# An antibody Fv against rice cysteine proteinase inhibitor 10

The surface covered by this antibody Fv lay mainly along the strands of cysteine proteinase inhibitor 10 from Oryza sativa subsp. indica, extending onto neighbouring loops and helical segments. It combined valines, leucines and a tryptophan with charged side chains of both signs.

Target sequence: DEASPSNAAAPAAPVLVGGRTEIRDVGSNKAVQSLGRFAVAEHNRRLRHGGSGGPADPVPVKLAFARVVEAQKQVVSGVAYYLKVAASARDPRGGAAAGGDRVFDAVVVVKAWLKSKELVSFTPASSTK

Starting Fv: VH: QVQLQESGPGLVKPSETLSLTCTVSGFTDKDFEGHWVRQAPGKGLEWLGVINSEGETEYNTPFTSRLTISVDTSKNQFSLKLSSVTAADTAVYYCARPDKSNQIHWGQGTLVTVSS VL: EIVLTQSPDFQSVTPKEKVTITCRASQSITLFLHWYQQKPDQSPKLLIKHAKRLQSGIPSRFSGSGSGTDFTLTINSLEAEDAATYYCQQTFQYPYTFGQGTKLEIK

Modelled complex:
Amino acid sequence: DEASPSNAAAPAAPVLVGGRTEIRDVGSNKAVQSLGRFAVAEHNRRLRHGGSGGPADPVPVKLAFARVVEAQKQVVSGVAYYLKVAASARDPRGGAAAGGDRVFDAVVVVKAWLKSKELVSFTPASSTK
Amino acid sequence: QVQLQESGPGLVKPSETLSLTCTVSGFTDKDFEGHWVRQAPGKGLEWLGVINSEGETEYNTPFTSRLTISVDTSKNQFSLKLSSVTAADTAVYYCARPDKSNQIHWGQGTLVTVSS
Amino acid sequence: EIVLTQSPDFQSVTPKEKVTITCRASQSITLFLHWYQQKPDQSPKLLIKHAKRLQSGIPSRFSGSGSGTDFTLTINSLEAEDAATYYCQQTFQYPYTFGQGTKLEIK
Repeated sequence: DEASPSNAAAPAAPVLVGGRTEIRDVGSNKAVQSLGRFAVAEHNRRLRHGGSGGPADPVPVKLAFARVVEAQKQVVSGVAYYLKVAASARDPRGGAAAGGDRVFDAVVVVKAWLKSKELVSFTPASSTK
Repeated sequence: QVQLQESGPGLVKPSETLSLTCTVSGFTDKDFEGHWVRQAPGKGLEWLGVINSEGETEYNTPFTSRLTISVDTSKNQFSLKLSSVTAADTAVYYCARPDKSNQIHWGQGTLVTVSS
Repeated sequence: EIVLTQSPDFQSVTPKEKVTITCRASQSITLFLHWYQQKPDQSPKLLIKHAKRLQSGIPSRFSGSGSGTDFTLTINSLEAEDAATYYCQQTFQYPYTFGQGTKLEIK
């Protein structure tokens, strides 16, 4: 009996190597851009709440979201989104600081049936500027 | 606050069907997934399966022929039936459910003993 | 099916010592690995989600690390109340699986 997860994109022929598929036209994809905005907002919220219980947070500054520049998805027990997020350091007055955008790796998992999304990780990306 | 409570008979005879219900309180939405996990005395945790609010299920491989998980969204309940039980099915049975914030809530567990 | 293998199965430790428990997955599960603590006659309690994220209310002496196939739970300065059995769990794909458990006792 094949497992037929309710979350799978059944008609597409998924690439099973690594289990990720690229999302195209990311810049105009409002859902993906919303996930990137969520990732930055959640990162900022976790910094304020002191959720650094281990070693120093790899991104110990609040950020201003600019855009998602790349995205991949993977069916797991939901859908995992692997985002490259452009963002800049936030001025203490709440604006973007000088120094321009940097790219960060964010992983967000979405469970549509729970109407939930969760930031799994937020880390510096390898240099792409 | 969110609470989960398992209920059902604590004693089941061999070859019969074990039947449990998990009642969820403190939630108002109908969208969810519900999990069943068991633990035989002195043993580790064993995931049995999951059901979502649309009735779709996934079962752990050894149980695909004997396990049925069902949901009643109007009562905020989901249930487990395990047929043809033997002494090996004696365990504490837990229900668990994530909330919208992805916090996992567990019931207190209920011991089911399979014995003549 | 993804098999999770914990090490050690059992460890007797002195308070204030650092304890390390490992979990190895039979295939990559990226970060979809979680750590639970279970004390006798209690339900499992989530300590660490997604390999590294400490849950609210869990003491900071607990930490998690790893990704892919190799994961570690660390208790930096063991306290008496940490005597329990610890389980890793993967939620990368169905069926979900648990490691066999690591029982930690205070000496």

All structures and binding effects described here were computed, and none was measured. Numbering is sequential along each chain and follows no antibody scheme. Antibody residues are labelled heavy-chain or light-chain, and unlabelled residues belong to the target. Each mutant was made from, and compared with, the working design, the best variant up to that point.

1. Heavy-chain D31W replaced a CDR-H1 aspartate that formed a salt bridge with target K115. Predicted affinity fell, and the edit was dropped. The tryptophan lay against W113 and K115, while light-chain Y94 lost its contact with S77. A bulky ring probably suited this site less well than a small polar side chain.

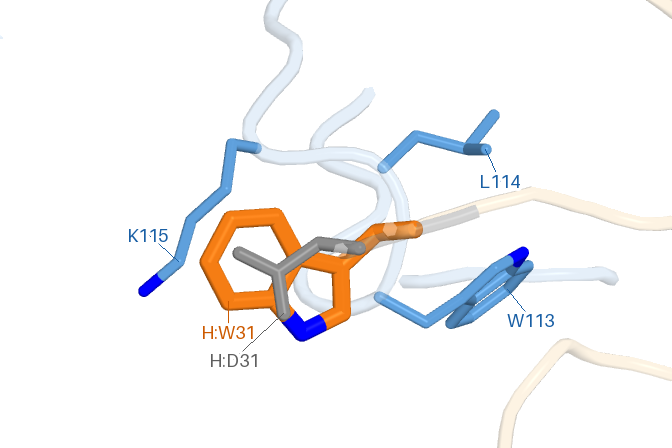
Heavy-chain D31W beside target W113, L114 and K115, with the old side chain gray, the new one orange and target residues blue. Here and below, any dashes link polar atoms that lie close in one sampled model; the text follows the consensus of the predictions, so the two can differ.

2. Heavy-chain D31N exchanged the same partner of K115 for a neutral amide. Predicted affinity held about level, so the aspartate stayed. The asparagine only grazed W113, L114 and K115, suggesting that the salt bridge added little, although new light-chain contacts with target N7 may have offset its loss.

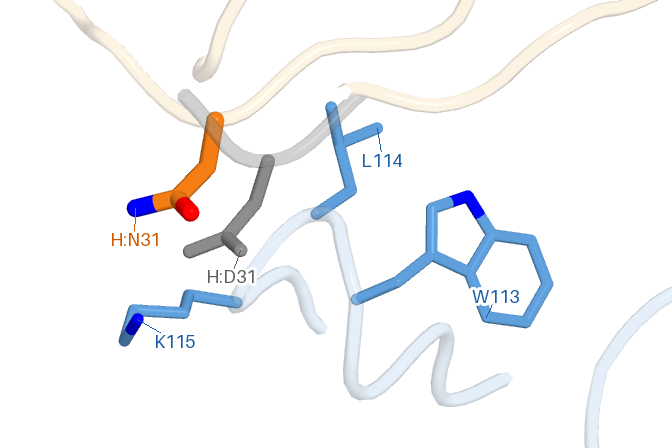
Heavy-chain D31N with target W113, L114 and K115.

3. Light-chain H50Y altered a CDR-L2 histidine that rested on E118 and V120. The result was a fall in predicted affinity, and histidine was retained. Tyrosine kept both contacts and hydrogen-bonded to E118, but the Fv shifted, and light-chain K49 and light-chain R53 lost their packing against E118 and R46, respectively. Accommodating the larger ring may have cost more than the new bond returned.

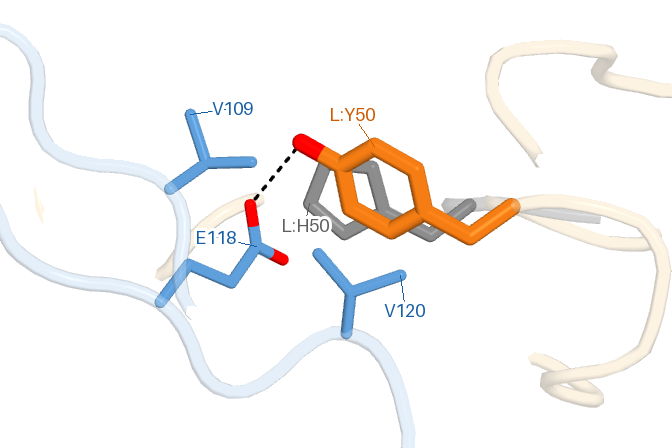
Light-chain H50Y with target V109, E118 and V120.

4. Light-chain R53E reversed the charge of a CDR-L2 arginine that paired with E118 while lying against the similarly charged R46. Predicted affinity fell, leaving the working design unchanged. The glutamate formed a salt bridge with R46 but now sat near the negative E118, and light-chain packing on Q74, S77 and A80 was lost. Complementing E118 appeared to matter more than complementing R46.

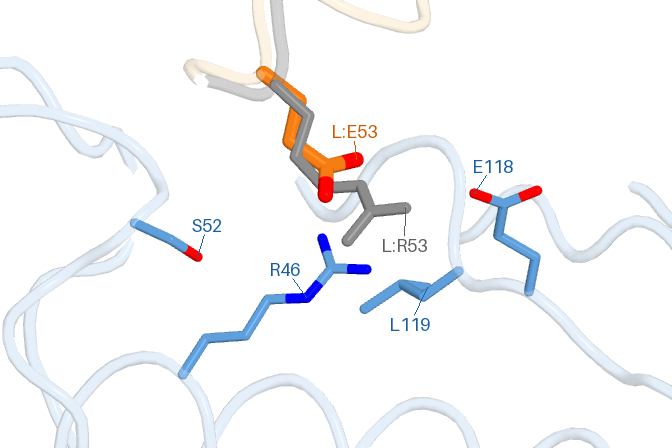
Light-chain R53E with target R46, S52, E118 and L119.

5. Light-chain T30V removed the hydroxyl from a CDR-L1 position in faint contact with Q74 and Y82. Predicted affinity rose, and this mutant became the working design. The valine merely brushed Y82, so its own contacts did not explain the gain. Elsewhere, light-chain F92 reached V17 and heavy-chain D31 settled against K115, while light-chain F32 left V76.

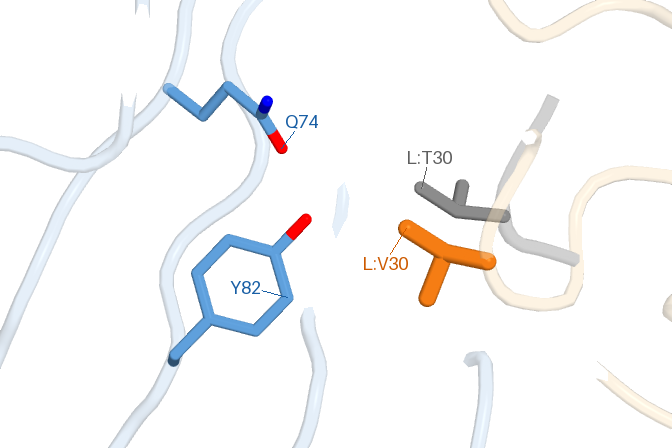
Light-chain T30V with target Q74 and Y82.

6. Heavy-chain E56K reversed a CDR-H2 charge at the fringe of W113. There was no appreciable change in predicted affinity, and the edit was set aside. The lysine made only a glancing contact with A10, consistent with a peripheral position that tolerated either charge.

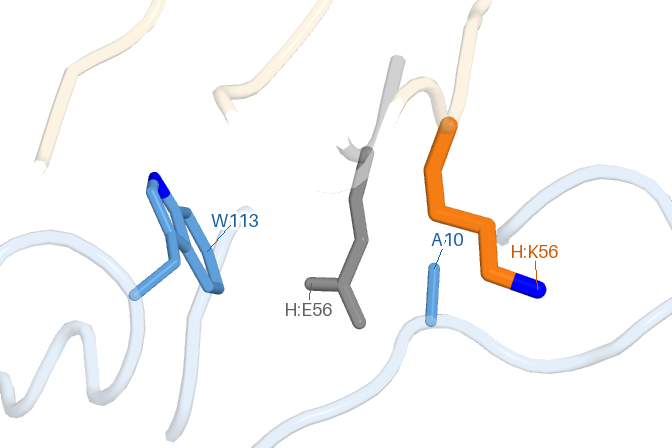
Heavy-chain E56K with target A10 and W113.

7. Heavy-chain D31N was tested in the valine-bearing working design, where the aspartate lay against L114 and K115 and formed a salt bridge with the latter. Predicted affinity was essentially unchanged, and the edit was not kept. Asparagine preserved the packing on both residues without the ion pair, suggesting that fit counted for more than charge.

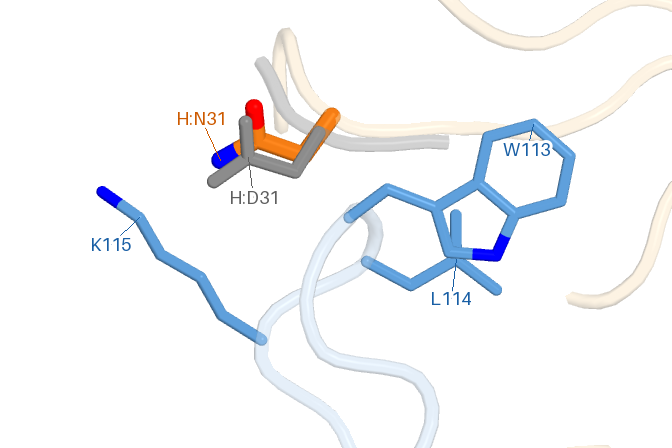
Heavy-chain D31N beside target W113, L114 and K115.

8. Heavy-chain T28S/E33L was combined with light-chain V30I/Y94I. In CDR-H1, heavy-chain T28 had no lasting target contact, whereas heavy-chain E33 paired with K111, hydrogen-bonded to W113 and touched L114. Light-chain V30 brushed Y82, and light-chain Y94 in CDR-L3 rested on S77. Predicted affinity fell steeply, and all four edits were discarded. The Fv moved, leaving heavy-chain L33 only tenuous contact with L114 and S116. Both light-chain isoleucines made marginal contacts, and heavy-chain S28 remained unengaged. Loss of the glutamate was a plausible cause, but this mutant could not separate the edits.

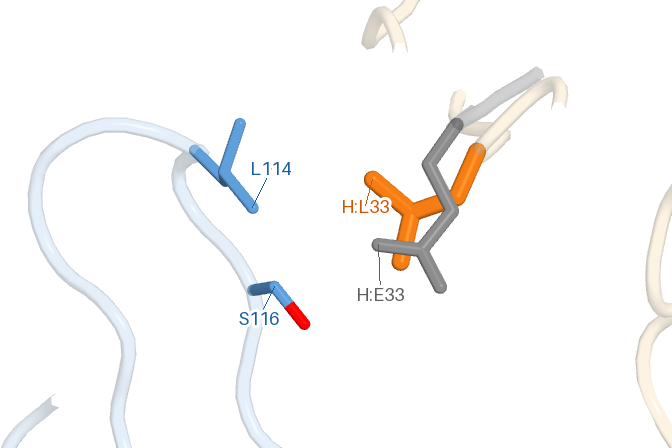
Heavy-chain E33L with target L114 and S116, the earlier binder superimposed on the new pose.

9. Light-chain V30D put a carboxylate in place of the valine that skimmed Y82. Predicted affinity fell, so valine remained. The aspartate gained a salt bridge with R20 and a hydrogen bond to Y82, but the binding pose changed, breaking the links from heavy-chain D31 to K115 and from heavy-chain E33 to W113. In this background, the rearrangement apparently outweighed favorable local chemistry.

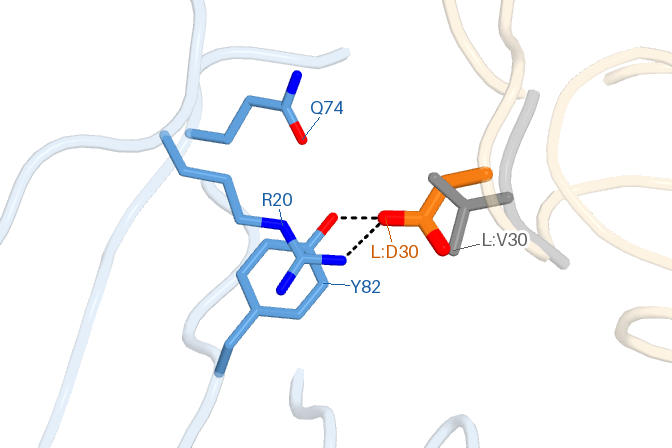
Light-chain V30D with target R20, Q74 and Y82.

10. Heavy-chain E33M changed only the glutamate that engaged K111, W113 and L114. A large fall in predicted affinity followed, and the edit was rejected. The complex could not be modelled reliably, so no new contacts could be assigned. Together with mutant 8, this suggested that a hydrophobic side chain was a poor substitute for a carboxylate able to accept hydrogen bonds.

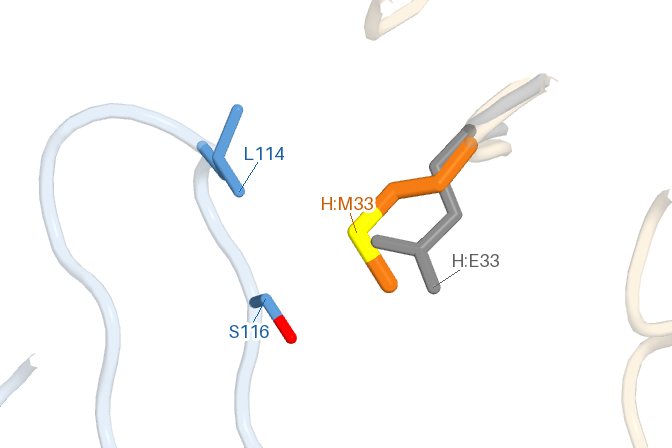
Heavy-chain E33M with target L114 and S116, the earlier binder superimposed on the new pose.

11. Heavy-chain E56K/E58R/D99S was combined with light-chain V30D. The two CDR-H2 glutamates had lightly touched W113 and V15, respectively, the CDR-H3 aspartate had no stable target contact, and the light-chain valine grazed Y82. Predicted affinity rose, and all four edits entered the working design. Heavy-chain K56 and heavy-chain R58 both lay against W113, where cations could interact favorably with the aromatic ring. Light-chain D30 again engaged R20 and Y82, while heavy-chain E33 lost its bonds to K111 and W113. Since light-chain V30D alone had been unfavorable, the gain presumably depended on one or more heavy-chain edits, though none could be singled out.

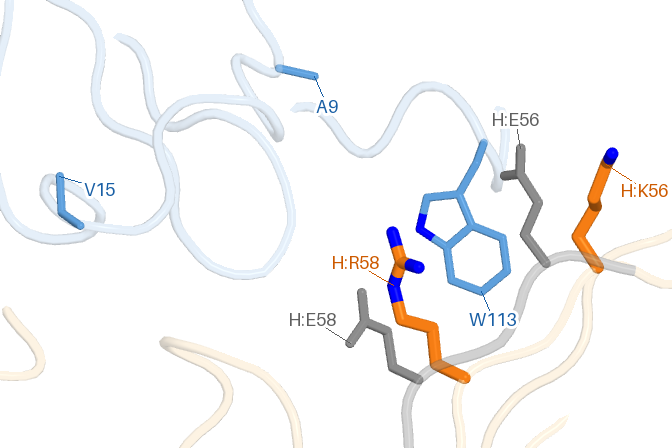
Heavy-chain E56K/E58R with target A9, V15 and W113.

12. Heavy-chain K56E restored glutamate where the lysine now leaned on W113. Predicted affinity scarcely moved, and the working design kept lysine. Glutamate packed against W113 as well. As in mutant 6, charge at this position seemed unimportant, so the lysine was probably dispensable for the preceding gain.

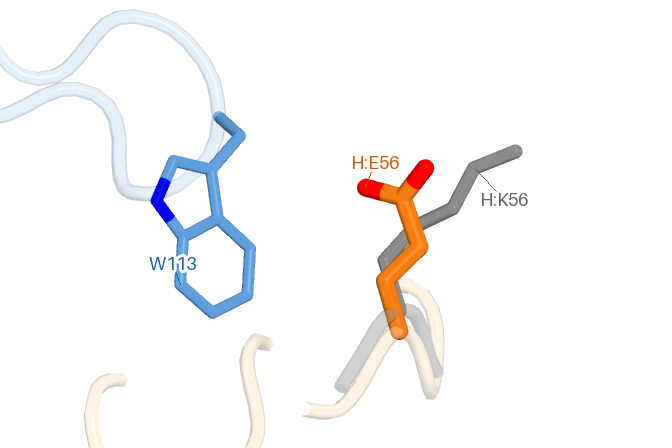
Heavy-chain K56E with target W113.

13. Heavy-chain P98V replaced a CDR-H3 proline that had touched L114 in the starting complex but had no consistent contact in the working design. Predicted affinity rose slightly, and the edit was carried forward. Valine only just reached L114, yet the Fv shifted and heavy-chain E33 recovered its salt bridge with K111 and hydrogen bond to W113. The small benefit may have been indirect, arising from a less constrained loop backbone.

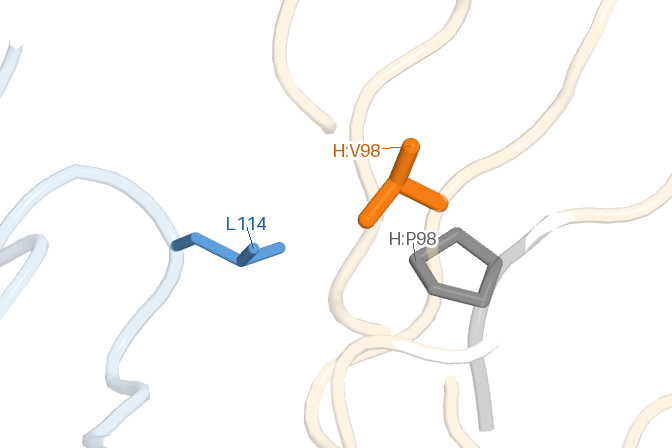
Heavy-chain P98V with target L114.

14. Heavy-chain D31N was made in this updated design, in which the aspartate packed and paired with K115. Predicted affinity stayed about the same, and aspartate was retained. Asparagine lay against L114 and K115, while heavy-chain E54 formed a salt bridge with K115, perhaps compensating for the one removed.

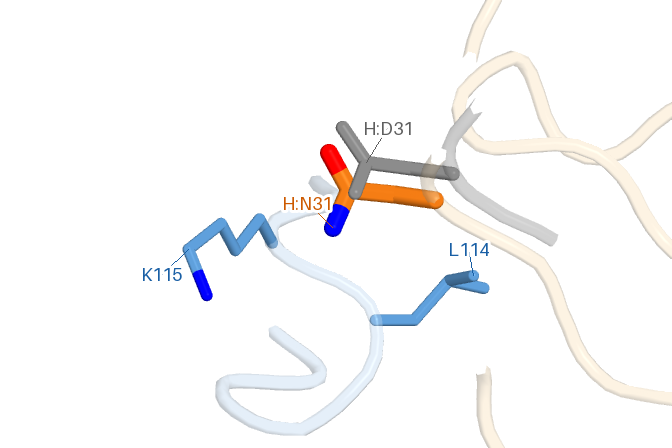
Heavy-chain D31N with target L114 and K115.

The best design overall was mutant 13, which differed from the start by heavy-chain E56K/E58R/P98V/D99S and light-chain T30D. Its predicted affinity was far above that of the starting Fv, and its interface was modelled with confidence.

Final Fv: VH: QVQLQESGPGLVKPSETLSLTCTVSGFTDKDFEGHWVRQAPGKGLEWLGVINSEGKTRYNTPFTSRLTISVDTSKNQFSLKLSSVTAADTAVYYCARVSKSNQIHWGQGTLVTVSS VL: EIVLTQSPDFQSVTPKEKVTITCRASQSIDLFLHWYQQKPDQSPKLLIKHAKRLQSGIPSRFSGSGSGTDFTLTINSLEAEDAATYYCQQTFQYPYTFGQGTKLEIK

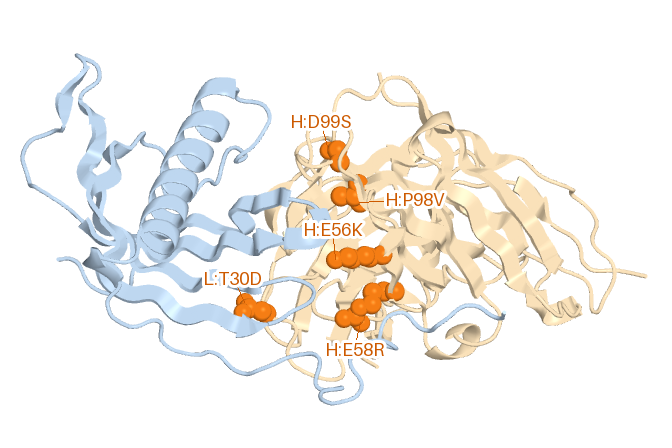
The whole final complex, with the target pale blue, the binder pale orange and side chains that differ from the start as orange spheres.

Around target K111 to K115, the predictions most clearly favored glutamate at heavy-chain 33, within reach of K111 and W113. Heavy-chain V50, N52, K56 and R58 surrounded target W113, although the arginine was supported only as part of a combination and heavy-chain 56 accepted either charge. A small polar side chain, charged or neutral, suited heavy-chain 31, and valine was slightly preferred to proline at heavy-chain 98.

Across the rest of the site, the predictions favored light-chain H50 against E118 and V120, with arginine at light-chain 53. The aromatic light-chain residues F32, F92, Y94 and Y96 covered target V109 and the stretch from Q74 to S77, though none was tested alone. Aspartate at light-chain 30 complemented R20 and Y82 but was favored only alongside the heavy-chain edits. The changes to avoid, by prediction, were a hydrophobic residue at heavy-chain 33, a bulkier ring-bearing residue at heavy-chain 31 or light-chain 50, and a negative charge at light-chain 53 beside target E118.